# Design review: a minibinder for a RusA family endodeoxyribonuclease

The target is a RusA family crossover junction endodeoxyribonuclease from Oscillospiraceae.

Target sequence: MQIKFTVPGVPVGKGRPRFTRGGHAYTPEKTAAFEEKVRLCWKTKSGETFPAGIPLKASVTAWFPVPKSTSRGKAAVMEGTFHIRRPDADNVAKTILDALNGCAYPDDSAVSALFITKACTTAAPRTEITIEEAENV

Starting binder sequence: SLQARIQQRLLNAETAMVVGDYETLRRQYAGLKRVEGQPGLKRLIELIEERLAADPDDEDERERIITAVMKEFAAWLAAMIAQ

Co-folded model of the target and the binder:
Amino acid sequence: MQIKFTVPGVPVGKGRPRFTRGGHAYTPEKTAAFEEKVRLCWKTKSGETFPAGIPLKASVTAWFPVPKSTSRGKAAVMEGTFHIRRPDADNVAKTILDALNGCAYPDDSAVSALFITKACTTAAPRTEITIEEAENV
Amino acid sequence: SLQARIQQRLLNAETAMVVGDYETLRRQYAGLKRVEGQPGLKRLIELIEERLAADPDDEDERERIITAVMKEFAAWLAAMIAQ
């Protein structure tokens, strides 16, 4: 059993708030809104929950927009390259796993393999997610 | 479909806010205004208008508005799914 789905929007990760006059890192409301969107997209794609006692693999690709100041030529070569800014990959993964907890699976402890990629895109920012039964190694 | 086009405009507007692309944001605003009678768009259009009128250098206001748009986009998506 494998479910693939896409969450539209700029990816959001969990993190510690850091407020300066010129910077923002995280708000609980922003994370909660994104987590709700993740659950909605899952439910649109699947009306089922993975059964308990089955090991799962989660594969997540978070597509972040290129900066506004990026020239068209530079932006084109940035497509599909790794995103090397905040939010941290583990915080992005945590948001996805927490959002799907009690929704896609009864408990995210069943996720035995996790793959997280942060990438740049000139297309629509999004998060591509696959949840599937993990194969034994 | 009209819902798919609205969803794409909302995504483009959110992205434009995050990266500071006000020219794109104005275009998405104009497109959304043409369909403002569609369900659930009033608050989203108001937030985009507020962002366009705000001081572009006020980072606290920018972040507040972006967060509100993300909340309202999730609510809009929930309403579309419930139909």

Every structure here is computed and every binding outcome is inferred from those structures, with nothing measured.

## E to N at position 63

The first mutant changes E to N at position 63, in the binder's fourth helix, and is predicted to bind far worse than the starting design. The original E63 rests against the target's H24 and forms a salt bridge with its K30. With N63, the complex has no reliable predicted arrangement. Asparagine is shorter and uncharged, so the loss could come from reach, charge or both. The mutation is dropped.

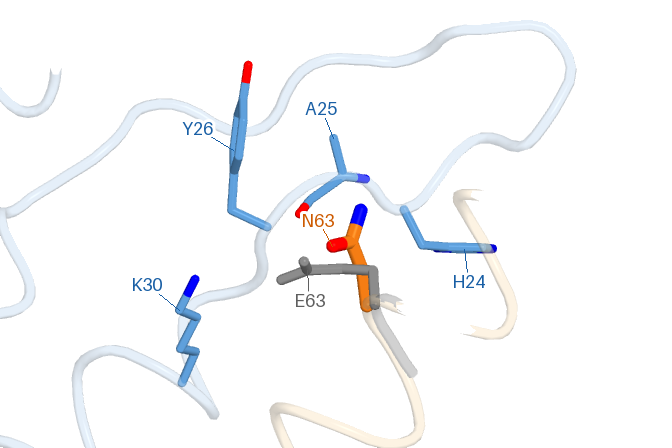
E to N at position 63 near target H24, A25, Y26 and K30, with the old side chain in gray, the new one in orange and the target's residues in blue. In every panel, a dashed line is a polar contact in that particular model; the description keeps to bonds found in a majority of the models.

## E to D at position 63

Changing E to D at the same position is expected to reduce affinity. D63 keeps the negative charge but makes no consistent contact with the target, giving up both H24 and the salt bridge to K30. The hydrogen bond from the binder's E14 to the backbone of target V10 also disappears. The setback is smaller than with asparagine, which suggests that the charge has some value but needs glutamate's extra methylene to reach its partner. E63 stays.

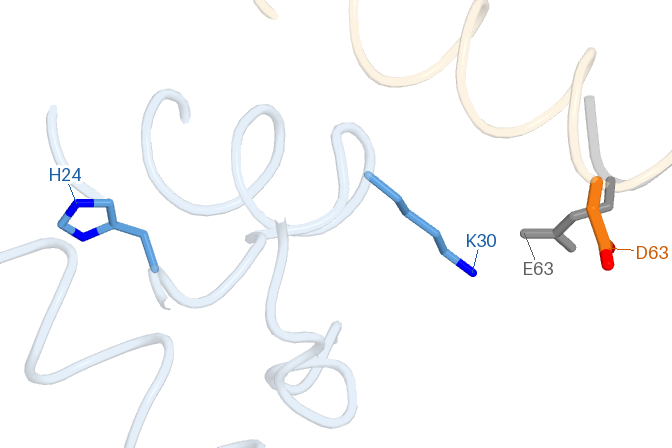
E to D at position 63, shown with target H24 and K30.

## E to F at position 14

With E to F at position 14, in the binder's first helix, computed binding goes down sharply. E14 hydrogen-bonds to the backbone of V10, in a target loop. Phenylalanine cannot make that bond with its side chain and brings a bulky ring to a polar contact. The mutant has no dependable placement on the target, and the starting sequence remains the best design so far.

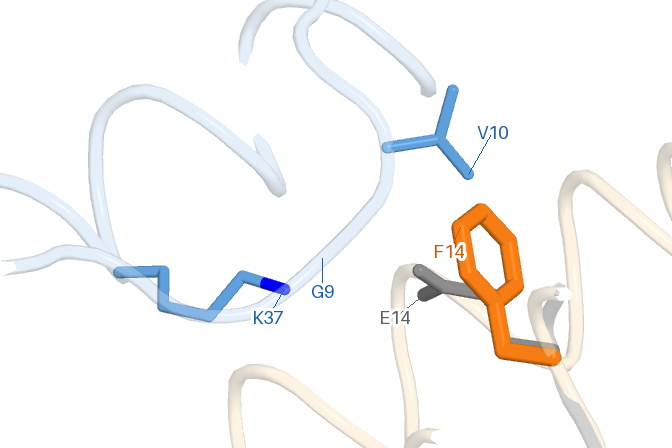
E to F at position 14, laid onto the earlier design's pose beside target G9, V10 and K37.

## M to L at position 17

The mutant with M to L at position 17, also in the first helix, is superior to the starting design by the score. Neither methionine nor leucine makes lasting contact with the target, so the contacts do not explain the gain. Leucine is less flexible and well suited to helices, and it may steady the binder between its interface residues E14 and V18. L17 is carried forward.

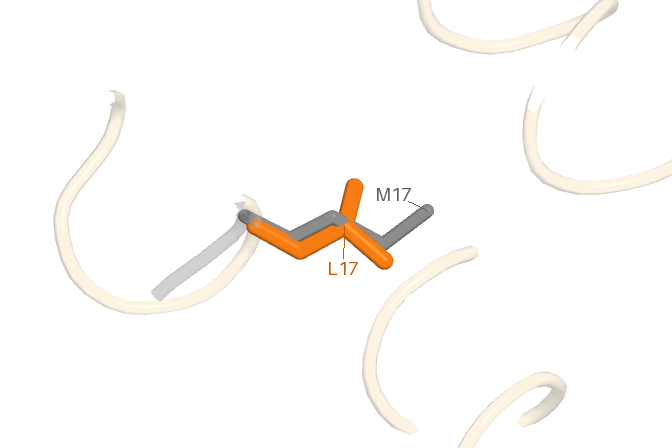
M to L at position 17, with no target residue close enough to be drawn.

## E to W at position 14

On the L17 background, E to W at position 14 is predicted to bind much more weakly. In the best design so far, E14 forms a salt bridge with target K37 as well as its hydrogen bond to the target's V10 backbone. The W14 mutant cannot be positioned with confidence. Tryptophan can donate a hydrogen bond, but it is a poor substitute for a carboxylate, which accepts them and can pair with lysine. E14 is retained.

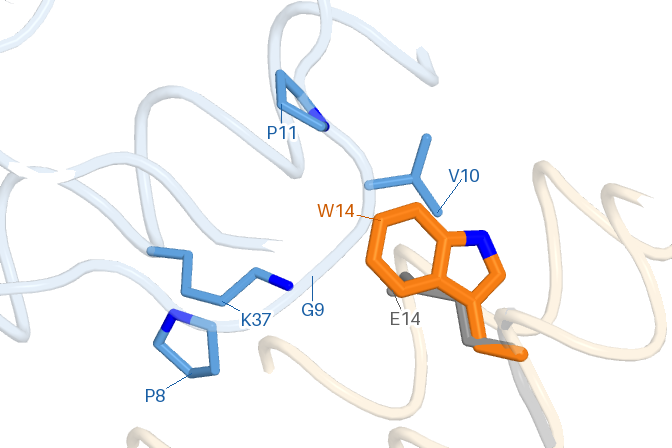
E to W at position 14, overlaid on the earlier design's pose with target P8, G9, V10, P11 and K37.

## D to E at position 21

Changing D to E at position 21, in the loop after the binder's first helix, is expected to reduce affinity greatly. Both side chains lie against target K68 and carry the same charge, so the contacts give no account of the drop. Aspartate often stabilizes a turn or the start of a helix by bonding to nearby backbone, and the longer glutamate may do this less well. D21 stays.

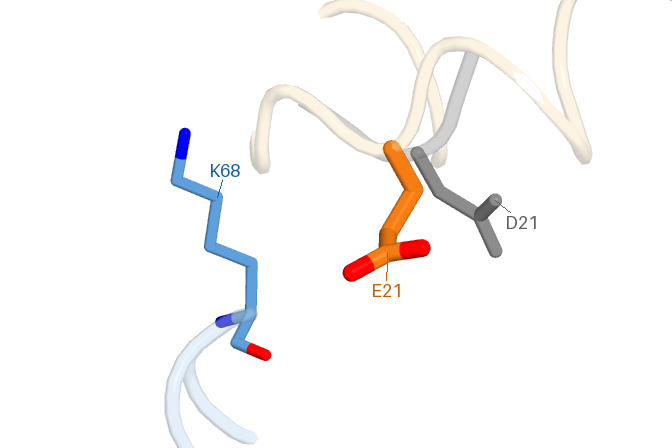
D to E at position 21, next to target K68.

## T to A at position 24

The mutant with T to A at position 24, in the binder's second helix, is predicted to bind better than the best design so far. This position has no regular contact with the target before or after the mutation, so any explanation is indirect. Alanine favors a helix more than the beta-branched threonine does and may help the binder hold its shape. A24 joins L17 in the best design so far.

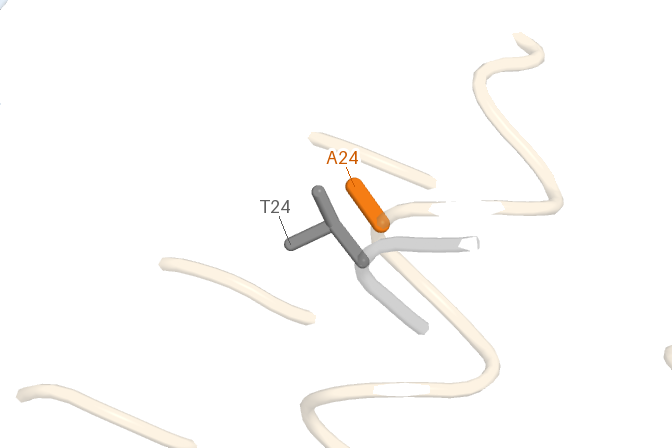
T to A at position 24, where no target residue is near enough to appear.

## F to Y at position 73

F to Y at position 73, in the binder's fourth helix, is expected to enhance affinity. F73 only grazes target K37, whereas Y73 packs against it. Tyrosine keeps a ring that can lie along the lysine's hydrocarbon chain and adds a hydroxyl compatible with the polar surroundings of its tip, which may explain the gain.

Other contacts shift too: the binder's L77 trades target K37 for L40, and its L11 loses contact with target G9. The benefit may therefore belong partly to this rearrangement. The best design so far now carries L17, A24 and Y73.

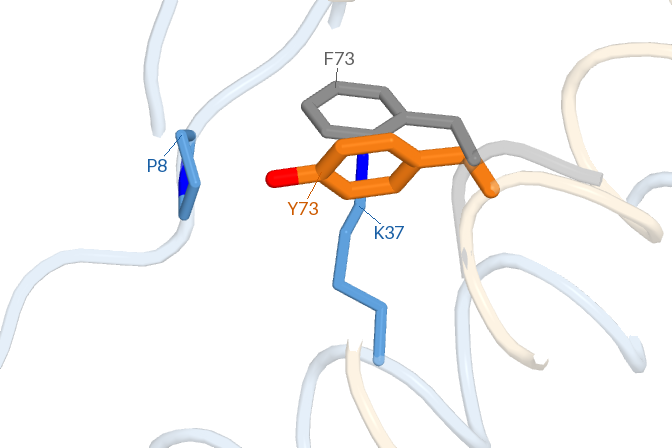
F to Y at position 73, shown with target P8 and K37.

## E to L at position 63

Computed binding goes down steeply with E to L at position 63. In the best design so far, E63 sits against target A25 and keeps its salt bridge with target K30. Leucine could in principle pack beside an alanine, but it cannot pair with the lysine's charge, and no credible complex emerges. Hydrophobic surface seems unable to replace the salt bridge, and the mutation is discarded.

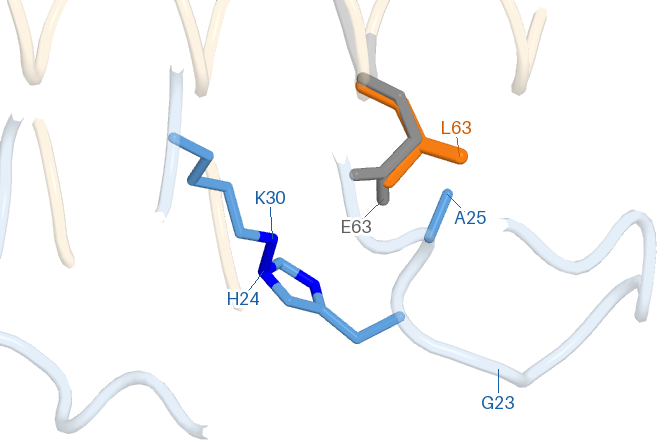
E to L at position 63, placed on the earlier design's pose among target G23, H24, A25 and K30.

## E to M at position 14

The mutant with E to M at position 14 is far inferior by the score. Methionine is flexible and close to glutamate in length, but it has no carboxylate for the hydrogen bond to the target's V10 backbone, and the binder's placement becomes uncertain. Since this slimmer side chain fares as poorly as the aromatic ones, bulk alone is unlikely to be the problem. E14 is kept.

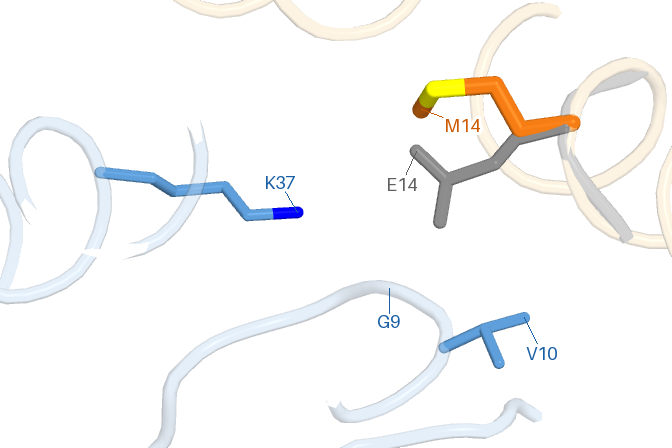
E to M at position 14, superimposed on the earlier design's pose near target G9, V10 and K37.

## E to K at position 63

Reversing the charge, with E to K at position 63, gives a mutant predicted to bind far more weakly. Where E63 touches target A25 and pairs with target K30, lysine would set one positive charge against another. The prediction settles on no trustworthy complex. Repulsion may contribute, although the neutral replacements also cause large drops, so losing the acid may be enough. The best design so far is unchanged.

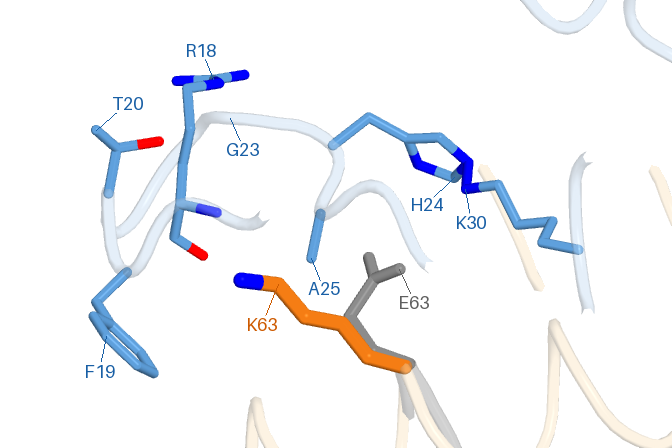
E to K at position 63, laid onto the earlier design's pose with target R18, F19, T20, G23, H24, A25 and K30.

## T to L at position 15

T to L at position 15, in the binder's first helix, is predicted to bind worse. Threonine and leucine both pack against the target's P65 and P125. The differences appear in the binder's fourth helix, where M70 picks up target F34, A74 picks up target E36, and K71 leaves target A33. The larger leucine may nudge the whole binder into a less favorable seat, and the added contacts bring no net benefit. T15 stays.

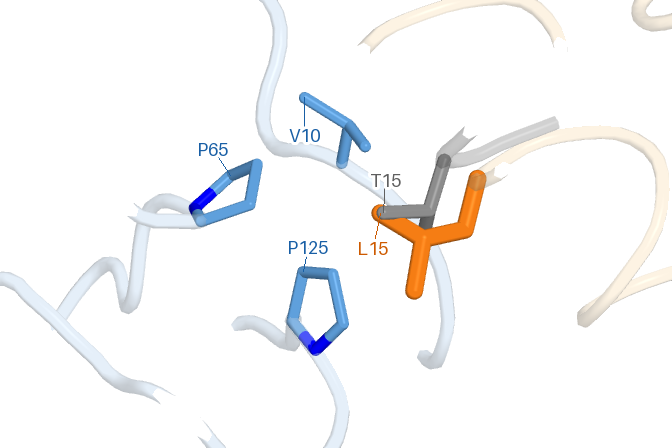
T to L at position 15, beside target V10, P65 and P125.

## G to Y at position 20

With G to Y at position 20, in the loop after the binder's first helix, computed binding is about the same. Glycine makes only glancing contact with target K68, and tyrosine does no more. The ring apparently finds no useful surface, so the position tolerates it without gaining from it. G20 remains in the best design so far.

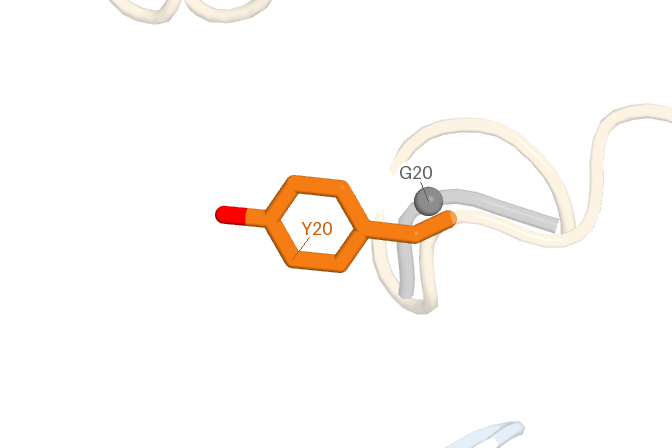
G to Y at position 20, with no target residue within drawing range.

## I to N at position 66

Changing I to N at position 66, in the binder's fourth helix, is expected to reduce affinity severely. I66 only brushes target K30, yet the N66 mutant has no reliable binding arrangement. So light a contact hardly explains the result. Isoleucine may instead support the binder's own packing near E63 and M70, a role that the polar, less helix-friendly asparagine would fill poorly. The mutation is dropped.

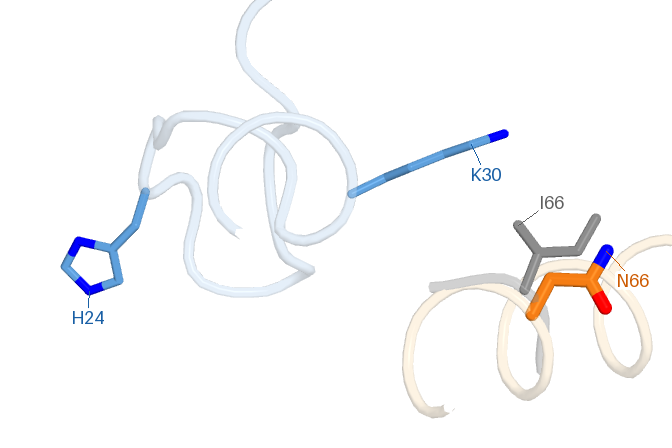
I to N at position 66, shown with target H24 and K30.

## E to Q at position 14

The mutant with E to Q at position 14 is predicted to bind much worse. Glutamine has nearly the shape of glutamate and can still form hydrogen bonds, yet the model cannot place this binder with any assurance. That points to the charge itself. A carboxylate may be a stronger partner for the target's V10 backbone and may also benefit from the nearby target K37. E14 is retained.

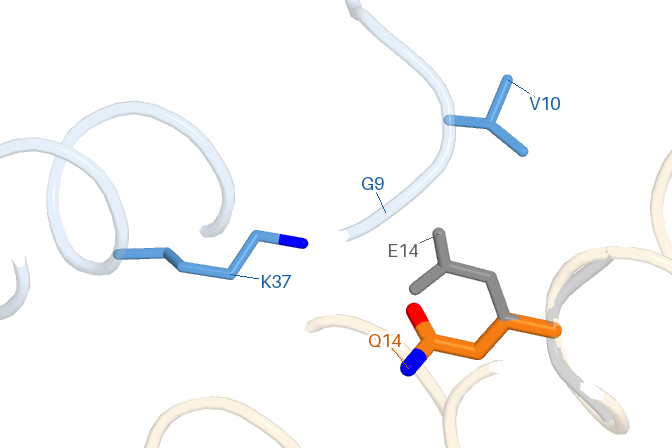
E to Q at position 14, set on the earlier design's pose next to target G9, V10 and K37.

## E to D at position 14

E to D at position 14 also yields a mutant that is far inferior by the score. Aspartate preserves the charge, but the well-defined complex in which E14 bonds to the target's V10 backbone gives way to an uncertain one. The shorter side chain probably cannot reach. Taken with the glutamine result, this suggests that the site needs both the charge and the length of glutamate, which stays.

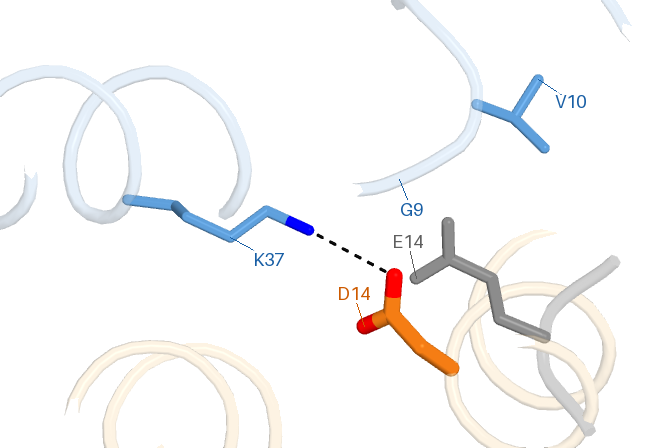
E to D at position 14, near target G9, V10 and K37.

## L to I at position 77

With L to I at position 77, in the binder's fourth helix, computed binding goes down by a wide margin. L77 packs against target L40, while I77 touches both L40 and K37. At the same time, the binder's Y73 loses target K37, and its L11 shifts from target P8 to G9 and A124. Isoleucine branches closer to the backbone than leucine, and that shape may disturb the seating of both interface helices, including the tyrosine contact. L77 is kept.

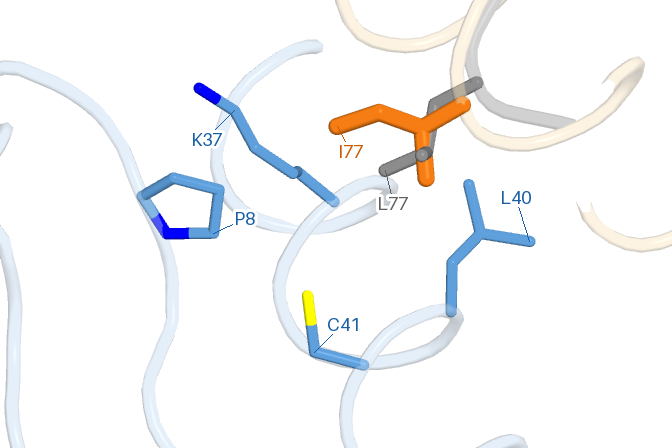
L to I at position 77, shown with target P8, K37, L40 and C41.

## I to E at position 81

The mutant with I to E at position 81, near the end of the binder's fourth helix, is predicted to bind far more weakly. I81 joins the binder's L77 and A78 in covering target L40. Glutamate brings a charge to this hydrophobic cluster, where shedding its water would probably be costly, and no convincing complex is predicted. The mutation is discarded.

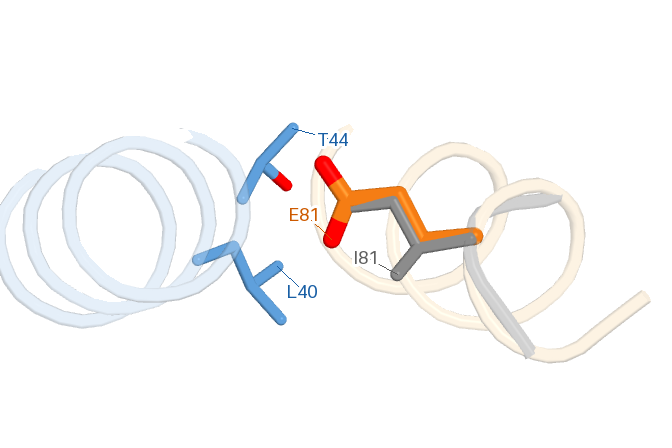
I to E at position 81, overlaid on the earlier design's pose beside target L40 and T44.

## V to Q at position 19

V to Q at position 19, in the binder's first helix, is expected to reduce affinity substantially. V19 packs against target P65 and K68. Q19 keeps P65, gives up K68 and hydrogen-bonds to the backbone of target V66, while the backbone of binder G20 gains a hydrogen bond to target K68. In the fourth helix, T67 loses target K30, and L77 slips from target L40 to K37. The new hydrogen bonds appear not to repay the lost packing, perhaps because they mostly replace bonds to water. V19 stays.

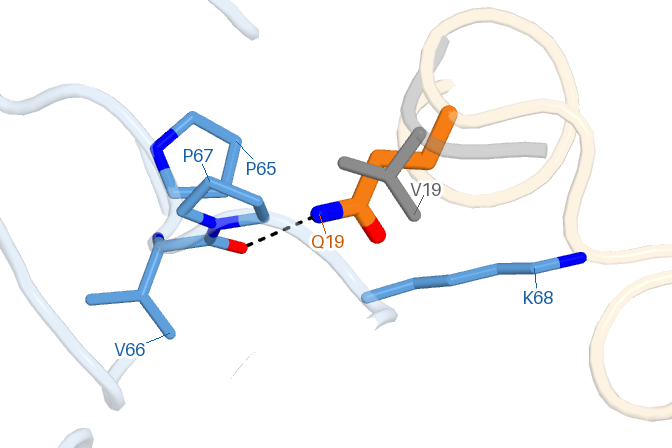
V to Q at position 19, alongside target P65, V66, P67 and K68.

## The final design

The best design overall carries M to L at position 17, T to A at position 24 and F to Y at position 73. It is predicted to bind far better than the starting design, and its interface is modelled with confidence.

Final binder sequence: SLQARIQQRLLNAETALVVGDYEALRRQYAGLKRVEGQPGLKRLIELIEERLAADPDDEDERERIITAVMKEYAAWLAAMIAQ

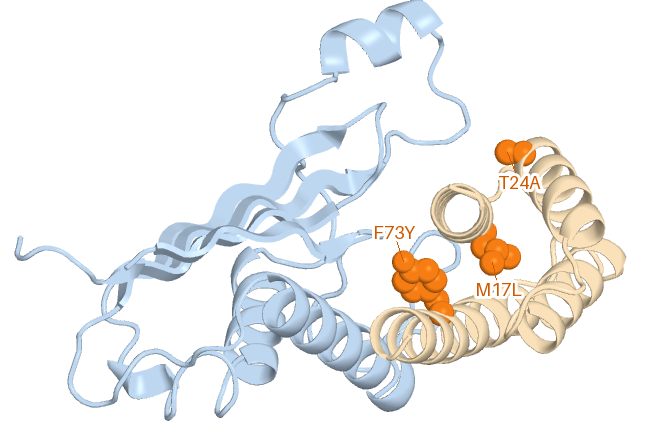
The whole final complex, with the target in pale blue, the binder in pale orange and the side chains that differ from the start as orange spheres.

## What this target wants from a binder

The predictions favor glutamate at binder positions 14 and 63, the former bonding to the target's V10 backbone and the latter pairing with target K30. Every replacement tried at either position lowers computed binding, including aspartate, so both charge and reach appear to matter.

Along the first helix, they favor the compact T15 against target P65 and P125 and the nonpolar V19 against target P65 and K68, followed by D21 in the loop beside target K68. Along the fourth, they favor tyrosine at position 73 against target K37, with leucine at 77 and the hydrophobic I81 on target L40. Further packing comes from binder L11 on target P8, V18 on V10, T67 on E29 and K30, M70 on V12 and K30, K71 on A33, and A78 on L40, although no mutant tests these positions.

Away from direct contact, the predictions favor the helix-friendly L17 and A24. They argue against leucine at position 15, glutamine at 19, asparagine at 66 and a negative charge at 81, and against assuming that conservative swaps are safe, given glutamate at 21 and isoleucine at 77. New contacts are a poor guide by themselves: the favored design is the one that keeps both glutamates engaged and both helices seated.